Engineer: The target is a VWA domain-containing protein from Micromonospora, and the binder is a small protein of two helices and short loops.
Target sequence: MLTGWSGVQRSARILTVLDISGSMAARVPGGGTRLDVTLGAAREGAGLLLDNSELGIWVFSTKVDGDRDYREILPVRPLRAQRAALAQRLAEVKVKPKGGTGLYDSTLAAYREARRHWTPGRINLVLVMTDGRNEDAEGIDRKQFLAELATMQDPRRPLPIVFVGLGPDVDPDELNAIAKVTGGQVYRTDQPKGMRQIFFTALAKLSCLPPECRR
Starting binder sequence: QRPLTAEEMQKLMRELFILLIFFIIYRAFMRAESDSDEDSEELEELDEMYERFKRRYERFLERVENQ

Predicted structure:
């Protein structure tokens, strides 16, 4: 049997949603703000993506575009054509002073966009980087949000939401509930003990590739 | 025993790719959250773990390309 190695997906289609709420202005000990570190990580991450991978970027807080809690700063397009625009757009990102965290509305909108443009042959995902809890009394509530996400699941077209919780102020139960609905994951930057185990497990998987090892 | 199916391999690649993205972000935040240089040994260990993971992942991708 000719294996699916030639059919294994190596490029990605990623919609990244970056928190720019007021708390992202918090200073970090190494200098700069929580947002500065996040933007640096985004630049480094984009550098590892293949040129035919597609990466787009939204920012979110509350009311960053009229009544919308989110705004596109880079459309999801191949990096081959937009690495300079990526660098420029990331350099222009600023915290929204006193902005809240419109997490549910922004994540739902991003998920609908990524689902609408889901692309076979790529790893499709929504990546949300946030330092807070949902704080938008005018927006969709958690029950409605999770229900909307559930209606959009399609096992033949997997589209996970991955959260990166920045610091100690996220609600892990909230983020895990969202990730579970979409088959995604939650990673937190404030849990170094758990991270060592995650690294070790990942290295073991890579060190023991099939056919000799099975996970 | 048996080789992974194409579906199993796709799932593994997705999981490892997502984890690589997170390792980059985690590394950036660990360096930024240090309030001194006295934890440089722990940061060096983290960098070594990241580079090992990245190298193994890159070799995994090369193996896929050579099929």
């Amino acid at each position: 049997m000719l294996t699916g190695w030639s059919g294994v997906q190596r490029s990605a289609r990623i919609l990244t949603v970056l928190d720019i709420s007021g708390s992202m202005a918090a200073r970090v000990p190494g200098g700069g703000t929580r947002l500065d570190v996040t933007l640096g990580a985004a630049r480094e991450g984009a550098g590892l993506l293949l040129d035919n991978s597609e990466l787009g970027i939204w920012v979110f807080s509350t009311k960053v575009d009229g009544d919308r809690d989110y705004r596109e700063i880079l459309p999801v397009r191949p990096l081959r054509a937009q690495r300079a625009a990526l660098a420029q757009r990331l350099a222009e990102v600023k915290v929204k002073p006193k902005g809240g965290t419109g997490l549910y509305d922004s994540t739902l909108a991003a998920y609908r966009e990524a689902r609408r443009h889901w692309t076979p042959g790529r790893i499709n995902l929504v990546l949300v980087m946030t330092d807070g809890r949902n704080e938008d009394a005018e927006g969709i509530d958690r029950k409605q949000f999770l229900a909307e996400l559930a209606t959009m699941q399609d096992p033949r077209r997997p589209l996970p939401i991955v959260f990166v919780g920045l610091g100690p102020d996220v609600d892990p139960d909230e983020l895990n509930a969202i990730a579970k609905v979409t088959g995604g994951q939650v990673y937190r930057t404030d849990q170094p003990k758990g991270m060592r185990q995650i690294f070790f497990t990942a290295l073991a998987k890579l060190s023991c590739l099939p056919p000799e090892c099975r996970r | 025993q048996r080789p992974l199916t194409a579906e199993e391999m796709q799932k593994l690649m997705r999981e490892l790719f997502i984890l690589l993205i997170f390792f980059i972000i985690y590394r950036a935040f660990m360096r930024a959250e240090s309030d001194s240089d006295e934890d440089s040994e722990e940061l060096e260990e983290l960098d070594e773990m990241y580079e090992r993971f990245k190298r193994r992942y890159e070799r995994f991708l090369e193996r896929v390309e050579n099929q």
Every effect on binding described here comes from a structure prediction model, not from a laboratory test. The starting binder is the first "current lead", and each mutant is compared with whichever lead stands at the time. The first mutant is M49L/R63K, both in the binder's helix 2. How does it do?

Analyst: It ranks about the same as the current lead, so the lead stays unchanged. M49 rests on the target's F199, and L49 rests on F199 and F200. R63 packs against the target's W5 and hydrogen-bonds to the backbone of P210; K63 gives that up for a salt bridge with the target's E212. Both mutations keep the character of the side chain, greasy for greasy and positive for positive, which probably explains the small effect.

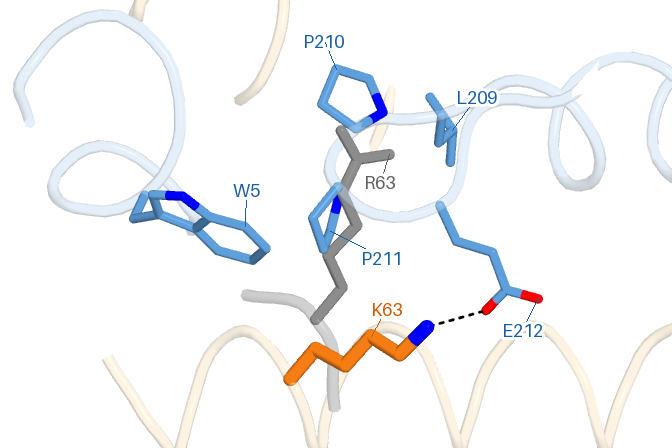
Close-up of R63K, with the old side chain in gray, the new one in orange and the target's W5, L209, P210, P211 and E212 in blue. Dashes in these pictures mark polar contacts in a single prediction; a bond that most other predictions lack is treated as absent in the text.

Engineer: Next is E8S/A32F. Position 8 is early in helix 1, and position 32 is at its far end.

Analyst: This mutant ranks worse, and neither mutation is kept. Residue 8 has no steady contact with the target before or after. A32 sits against the target's V28 and V37, and its backbone hydrogen-bonds with the backbone of G30. F32 keeps that hydrogen bond and V37 but loses V28. A likely reason is that the ring is too bulky for a spot that suits a small alanine, though the two mutations are not tested apart.

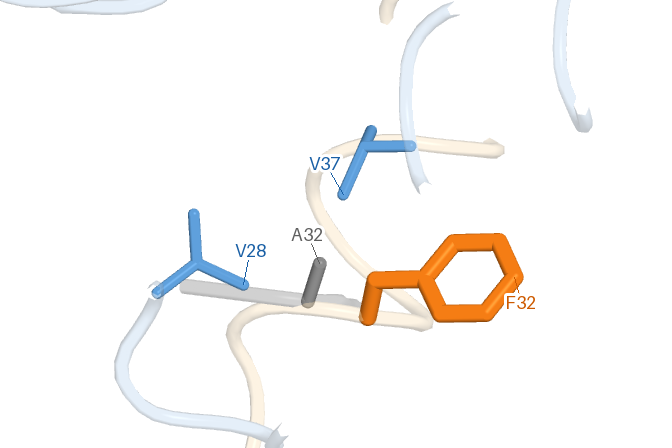
Close-up of A32F with the target's V28 and V37.

Engineer: What about F22L/Y26N, one turn apart in helix 1?

Analyst: There is no clear change in predicted affinity, and the current lead stays. F22 lies across the target's V164, Y187, R188 and M195, while the smaller L22 reaches only V162 and Y187. Y26 packs on the target's T189, M195 and F199; N26 keeps M195 and adds packing and a hydrogen bond to Y187. Elsewhere, the binder's L4 and M9 pick up contacts with the target's C213. Perhaps these gains offset the lost aromatic surface, but the pair can't be split.

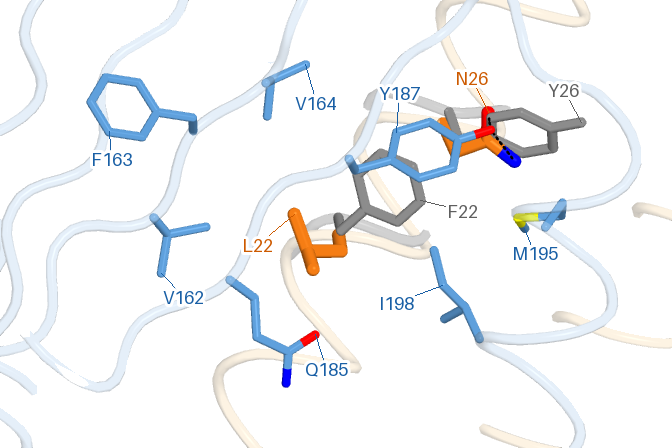
Close-up of F22L and Y26N with the target's V162, F163, V164, Q185, Y187, M195 and I198.

Engineer: Then L12W/F53M, with one mutation in each helix.

Analyst: Predicted affinity is lower, so the lead remains as it was. L12 just grazes the target's K205, whereas W12 packs on K205, L206 and L209. F53 fills a patch formed by the target's A202, L203 and L206; M53 holds L203, adds F199 and lets go of the other two. The binder's E15 also loses its salt bridge with K205. One plausible reading is that the extra tryptophan contact doesn't repay those losses, but which mutation costs more is unknown.

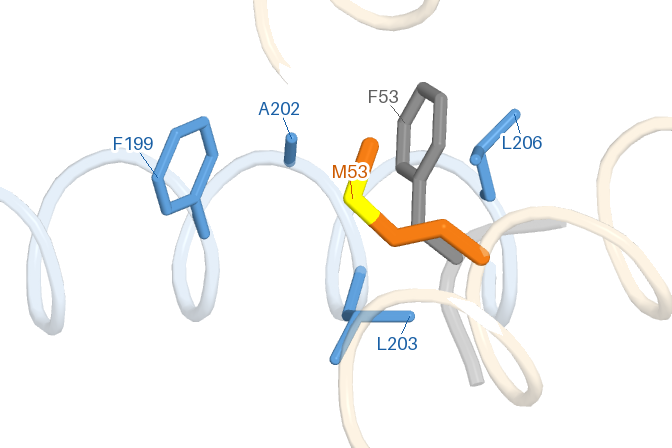
Close-up of F53M with the target's F199, A202, L203 and L206.

Engineer: F29Q/Y50D: position 29 is near the end of helix 1, and position 50 is in helix 2.

Analyst: It ranks far worse, and the lead is unchanged. F29 is surrounded by the target's R34, V37, T38, L166 and T189, while Y50 only brushes E44 and L48. With both mutated, the model no longer settles on a dependable placement of the binder, so there are no new contacts to interpret. Swapping a large greasy ring for a polar side chain at 29 is the likelier cause, given how much more F29 touches.

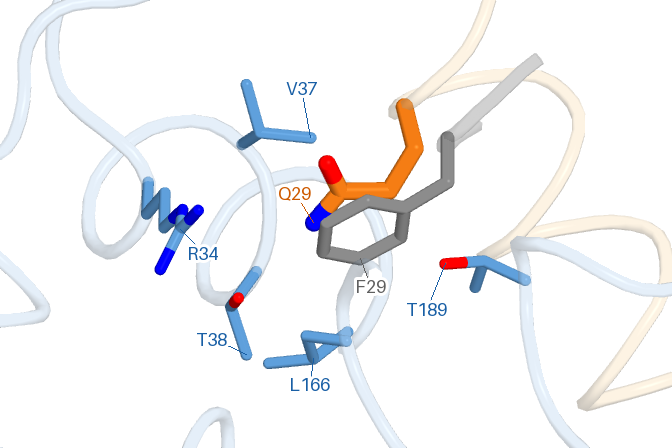
Close-up of F29Q with the target's R34, V37, T38, L166 and T189.

Engineer: The next mutant is F17E/L19D, in the middle of helix 1.

Analyst: The mutant ranks worse and is not carried forward. F17 packs on the target's A12, I14, L49, I123 and L125; E17 keeps only I123 and adds R10. L19 leaves the target's Y187, and D19 instead packs on A202 and forms a salt bridge with K205. The whole binder shifts in the model, and M9, Q10 and R14 each lose a contact. Placing a negative charge among greasy target residues probably hurts more than the new salt bridge helps.

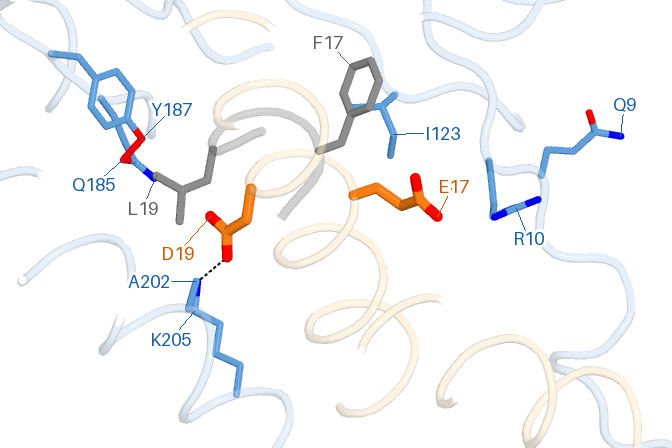
Close-up of F17E and L19D with the target's Q9, R10, I123, Q185, Y187, A202 and K205.

Engineer: And Q1E/F17N, at the binder's first residue and again at position 17?

Analyst: Worse again in the ranking, so the lead keeps Q1 and F17. E1 gains packing on the target's R214, where Q1 had no steady contact. N17 touches only I123 of the five residues that F17 covers. The salt bridge between the binder's R27 and the target's E44 is lost too. The small polar asparagine likely makes a poor replacement for the ring, although this mutant doesn't isolate it.

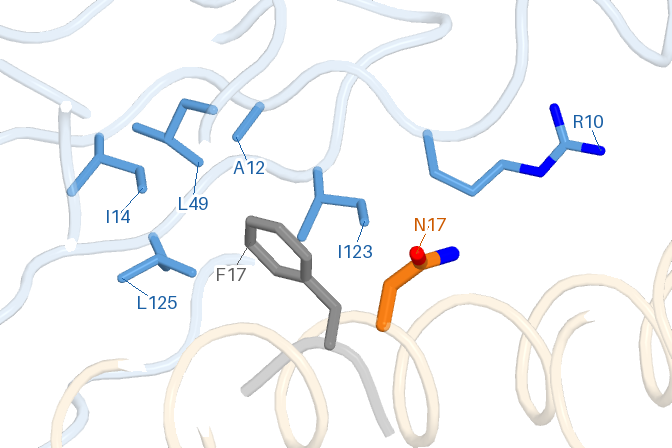
Close-up of F17N with the target's R10, A12, I14, L49, I123 and L125.

Engineer: How does A28G/V64E fare, with position 28 in helix 1 and 64 near the end of helix 2?

Analyst: Its predicted affinity is lower, and the current lead stays. A28 packs on the target's A41; G28, with no side chain, comes only marginally near V37. V64 packs on the target's W5 and R10, and E64 keeps W5 alone. Despite its charge, E64 shows no salt bridge with R10. Lost greasy contact at both sites may be the reason, and the share of each is open.

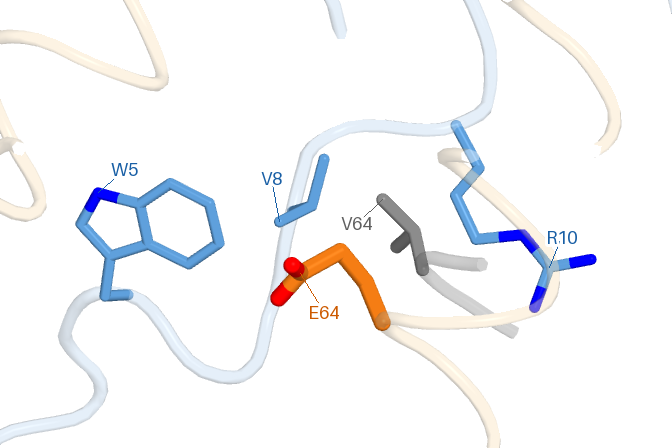
Close-up of V64E with the target's W5, V8 and R10.

Engineer: I25V/E65A trims a side chain in each helix. What is the result?

Analyst: This one ranks better and becomes the current lead, so V25 and A65 are carried forward. V25 packs on the same target residues as I25: A41, M129 and V164. E65 has a salt bridge with the target's R10, and A65 keeps only packing there. L4 and M9 gain contact with the target's C213, but the contacts don't really explain a gain that comes with a lost salt bridge.

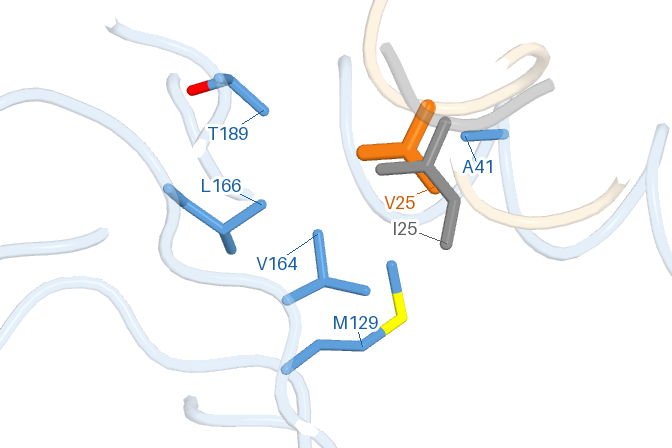
Close-up of I25V with the target's A41, M129, V164, L166 and T189.

Engineer: On that lead, M9D/E45D: position 9 in helix 1 and 45 in helix 2.

Analyst: The mutant ranks worse, so M9 and E45 stay. In this lead M9 packs on the target's W5, V8, P210 and C213, and D9 has no steady contact at all. E45 forms a salt bridge with the target's R196, which the shorter D45 hardly reaches. Losing a greasy side chain among mostly greasy neighbors is a reasonable explanation, with the weakened charge pair as a possible second part.

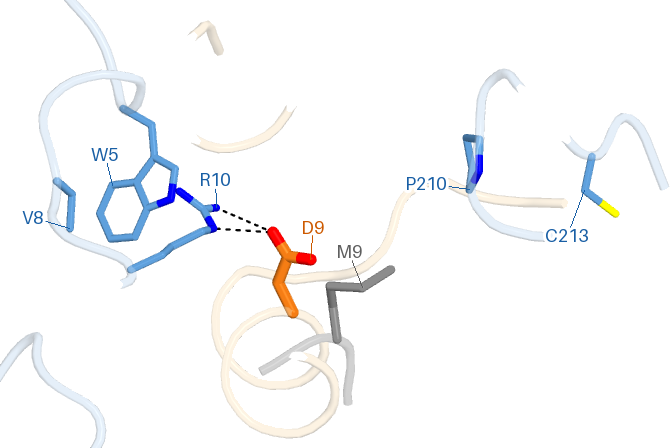
Close-up of M9D with the target's W5, V8, R10, P210 and C213.

Engineer: F29V/D35N returns to position 29, along with the loop after helix 1.

Analyst: Predicted affinity drops, and the lead is unchanged. F29 packs on the target's R34, V37, L166 and T189, while V29 keeps V37 and T189 only. N35 gains packing and a hydrogen bond to the backbone of the target's P29, which D35 barely meets. L4 and M9 also lose C213. Valine is greasy but probably too small to fill the space the ring takes up.

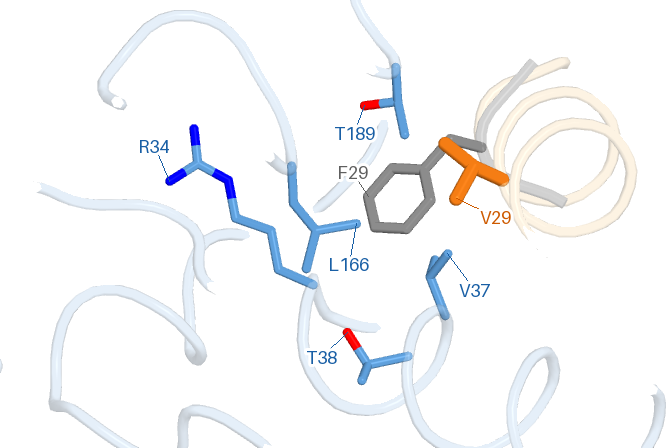
Close-up of F29V with the target's R34, V37, T38, L166 and T189.

Engineer: Now R14E/A32L, both in helix 1.

Analyst: It ranks far worse and is dropped. Residue 14 packs on the target's I123 as either arginine or glutamate. L32 keeps the target's V28 but loses V37 and the backbone-to-backbone hydrogen bond with G30. Crowding by the larger leucine fits that loss, though reversing the charge at 14 may also contribute.

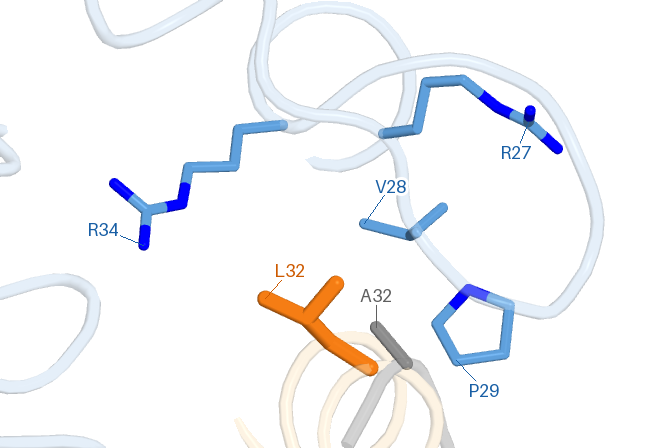
Close-up of A32L, with the old binder laid onto the new pose, and the target's R27, V28, P29 and R34.

Engineer: L46S/K54E, both in helix 2?

Analyst: This mutant ranks worse, leaving the lead as it is. Residue 46 has no steady contact with the target in either version. K54 packs on the target's L48, and E54 scarcely touches it. L4 and M9 lose C213 as well. Those are modest changes, so the contacts explain the drop only in part.

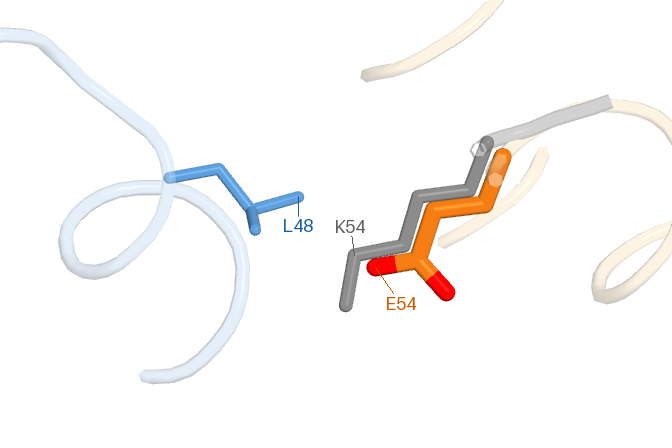
Close-up of K54E with the target's L48.

Engineer: What happens with F22D/R52F, one mutation in each helix?

Analyst: It comes out worse, and neither mutation is kept. F22 packs on the target's Y187, R188 and M195; D22 holds on to Y187 and hydrogen-bonds to Q185. Residue 52 packs on the target's L203 either way. Nearby, I18 loses L125 and Y187, and L19 loses Y187. A charged side chain is likely a poor stand-in for the ring at 22, even with a new hydrogen bond.

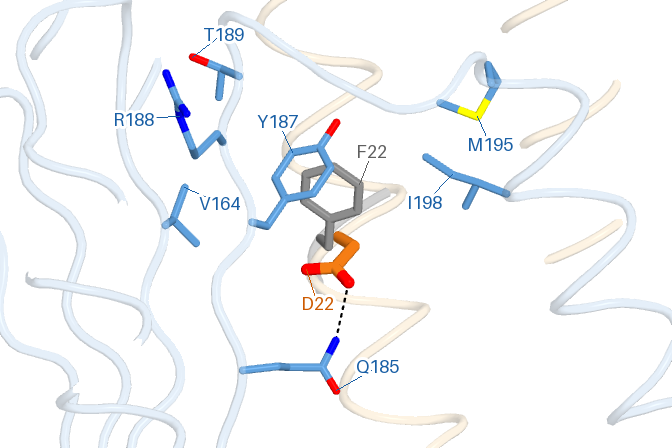
Close-up of F22D with the target's V164, Q185, Y187, R188, T189, M195 and I198.

Engineer: T5G/R52I, in the first loop and again at position 52?

Analyst: The ranking is about level, and the current lead stays. T5 makes only slight contact with the target's W5, and G5 makes none that lasts. I52 packs on the target's L203 just as R52 does. With so little contact changed by either mutation, a small effect is unsurprising.

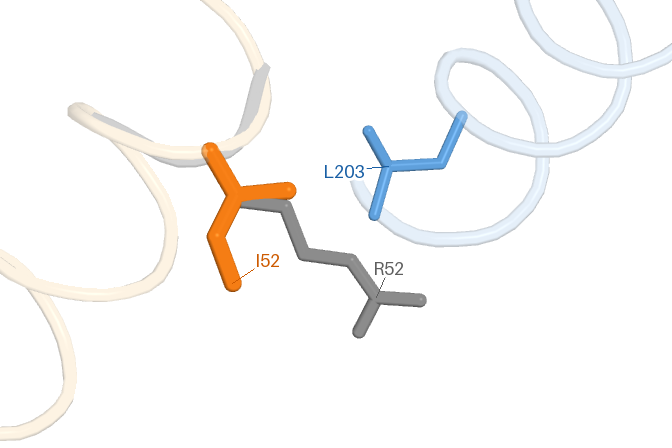
Close-up of R52I with the target's L203.

Engineer: Then M13L/I24V, both in helix 1.

Analyst: The mutant ranks better and is the new current lead, so L13 and V24 join V25 and A65. L13 keeps the target's R10 but loses V8. V24 keeps A41 and E44 and loses L48. Both positions stay greasy, yet contacts fall slightly, so they don't account for the improvement.

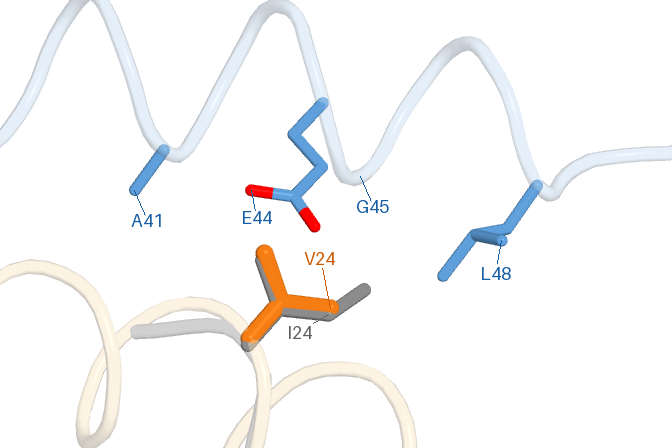
Close-up of I24V with the target's A41, E44, G45 and L48.

Engineer: And F17L/R56K, at position 17 once more and in helix 2?

Analyst: Predicted affinity is higher, and this mutant takes over as the current lead. In the lead before it, F17 packs on the target's A12, I14 and L49; L17 has only light contact with A12, L49 and I123. K56 does what R56 does, packing on the target's L206 and hydrogen-bonding to S207. Y26 gains F199. Leucine at least keeps position 17 greasy, but the contacts again don't explain the gain.

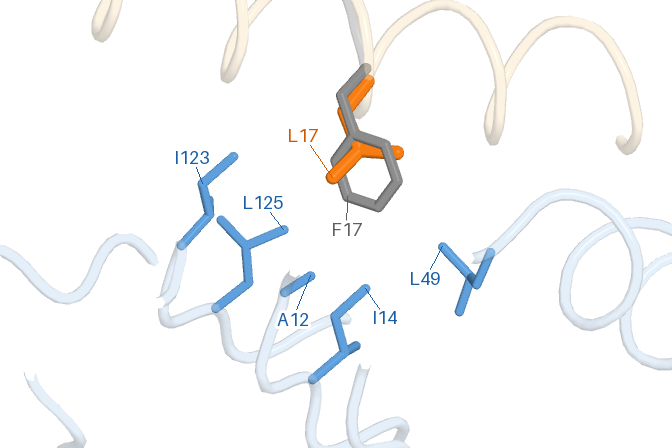
Close-up of F17L with the target's A12, I14, L49, I123 and L125.

Engineer: Which design stands as the overall best?

Analyst: That last mutant. It carries M13L, F17L, I24V, I25V, R56K and E65A, and it ranks far better than the starting binder, with a confidently predicted interface.
Final binder sequence: QRPLTAEEMQKLLRELLILLIFFVVYRAFMRAESDSDEDSEELEELDEMYERFKRKYERFLERVANQ

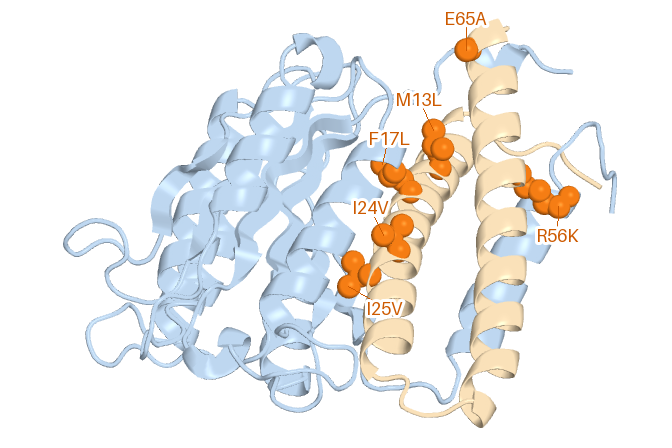
The whole final complex, with the target in pale blue, the binder in pale orange and the side chains that differ from the start as orange spheres.

Engineer: So what does this target want from a binder?

Analyst: The predictions favor a greasy stripe along helix 1, supported by helix 2. Position 29 has the strongest case for a large aromatic: both glutamine and valine go with a worse ranking there. Position 32 should stay small, since phenylalanine and leucine both come with losses beside the target's V28 and V37.

At 17, the predictions favor a greasy side chain of moderate size. Leucine appears in a better mutant, while glutamate and asparagine appear in worse ones. Valine looks acceptable at 24 and 25. Position 22 seems to want a greasy side chain: leucine comes with no clear change, aspartate with a loss. Keeping M9 greasy and F53 aromatic also looks sensible, on thinner evidence.

Around the edge, charge has a place. The final model pairs R27 with the target's E44, E45 with R196 and R63 with E212, although no mutant tests any of these alone. Positive side chains suit 56 and 63, where arginine and lysine do similar jobs. Position 52 appears tolerant, with isoleucine about level with arginine.

What to avoid is acidic or small polar side chains in the greasy stripe, and bulk at 32. A new salt bridge or hydrogen bond doesn't reliably make up for lost greasy packing. Since every mutant here combines two mutations, these remain leanings to test one at a time.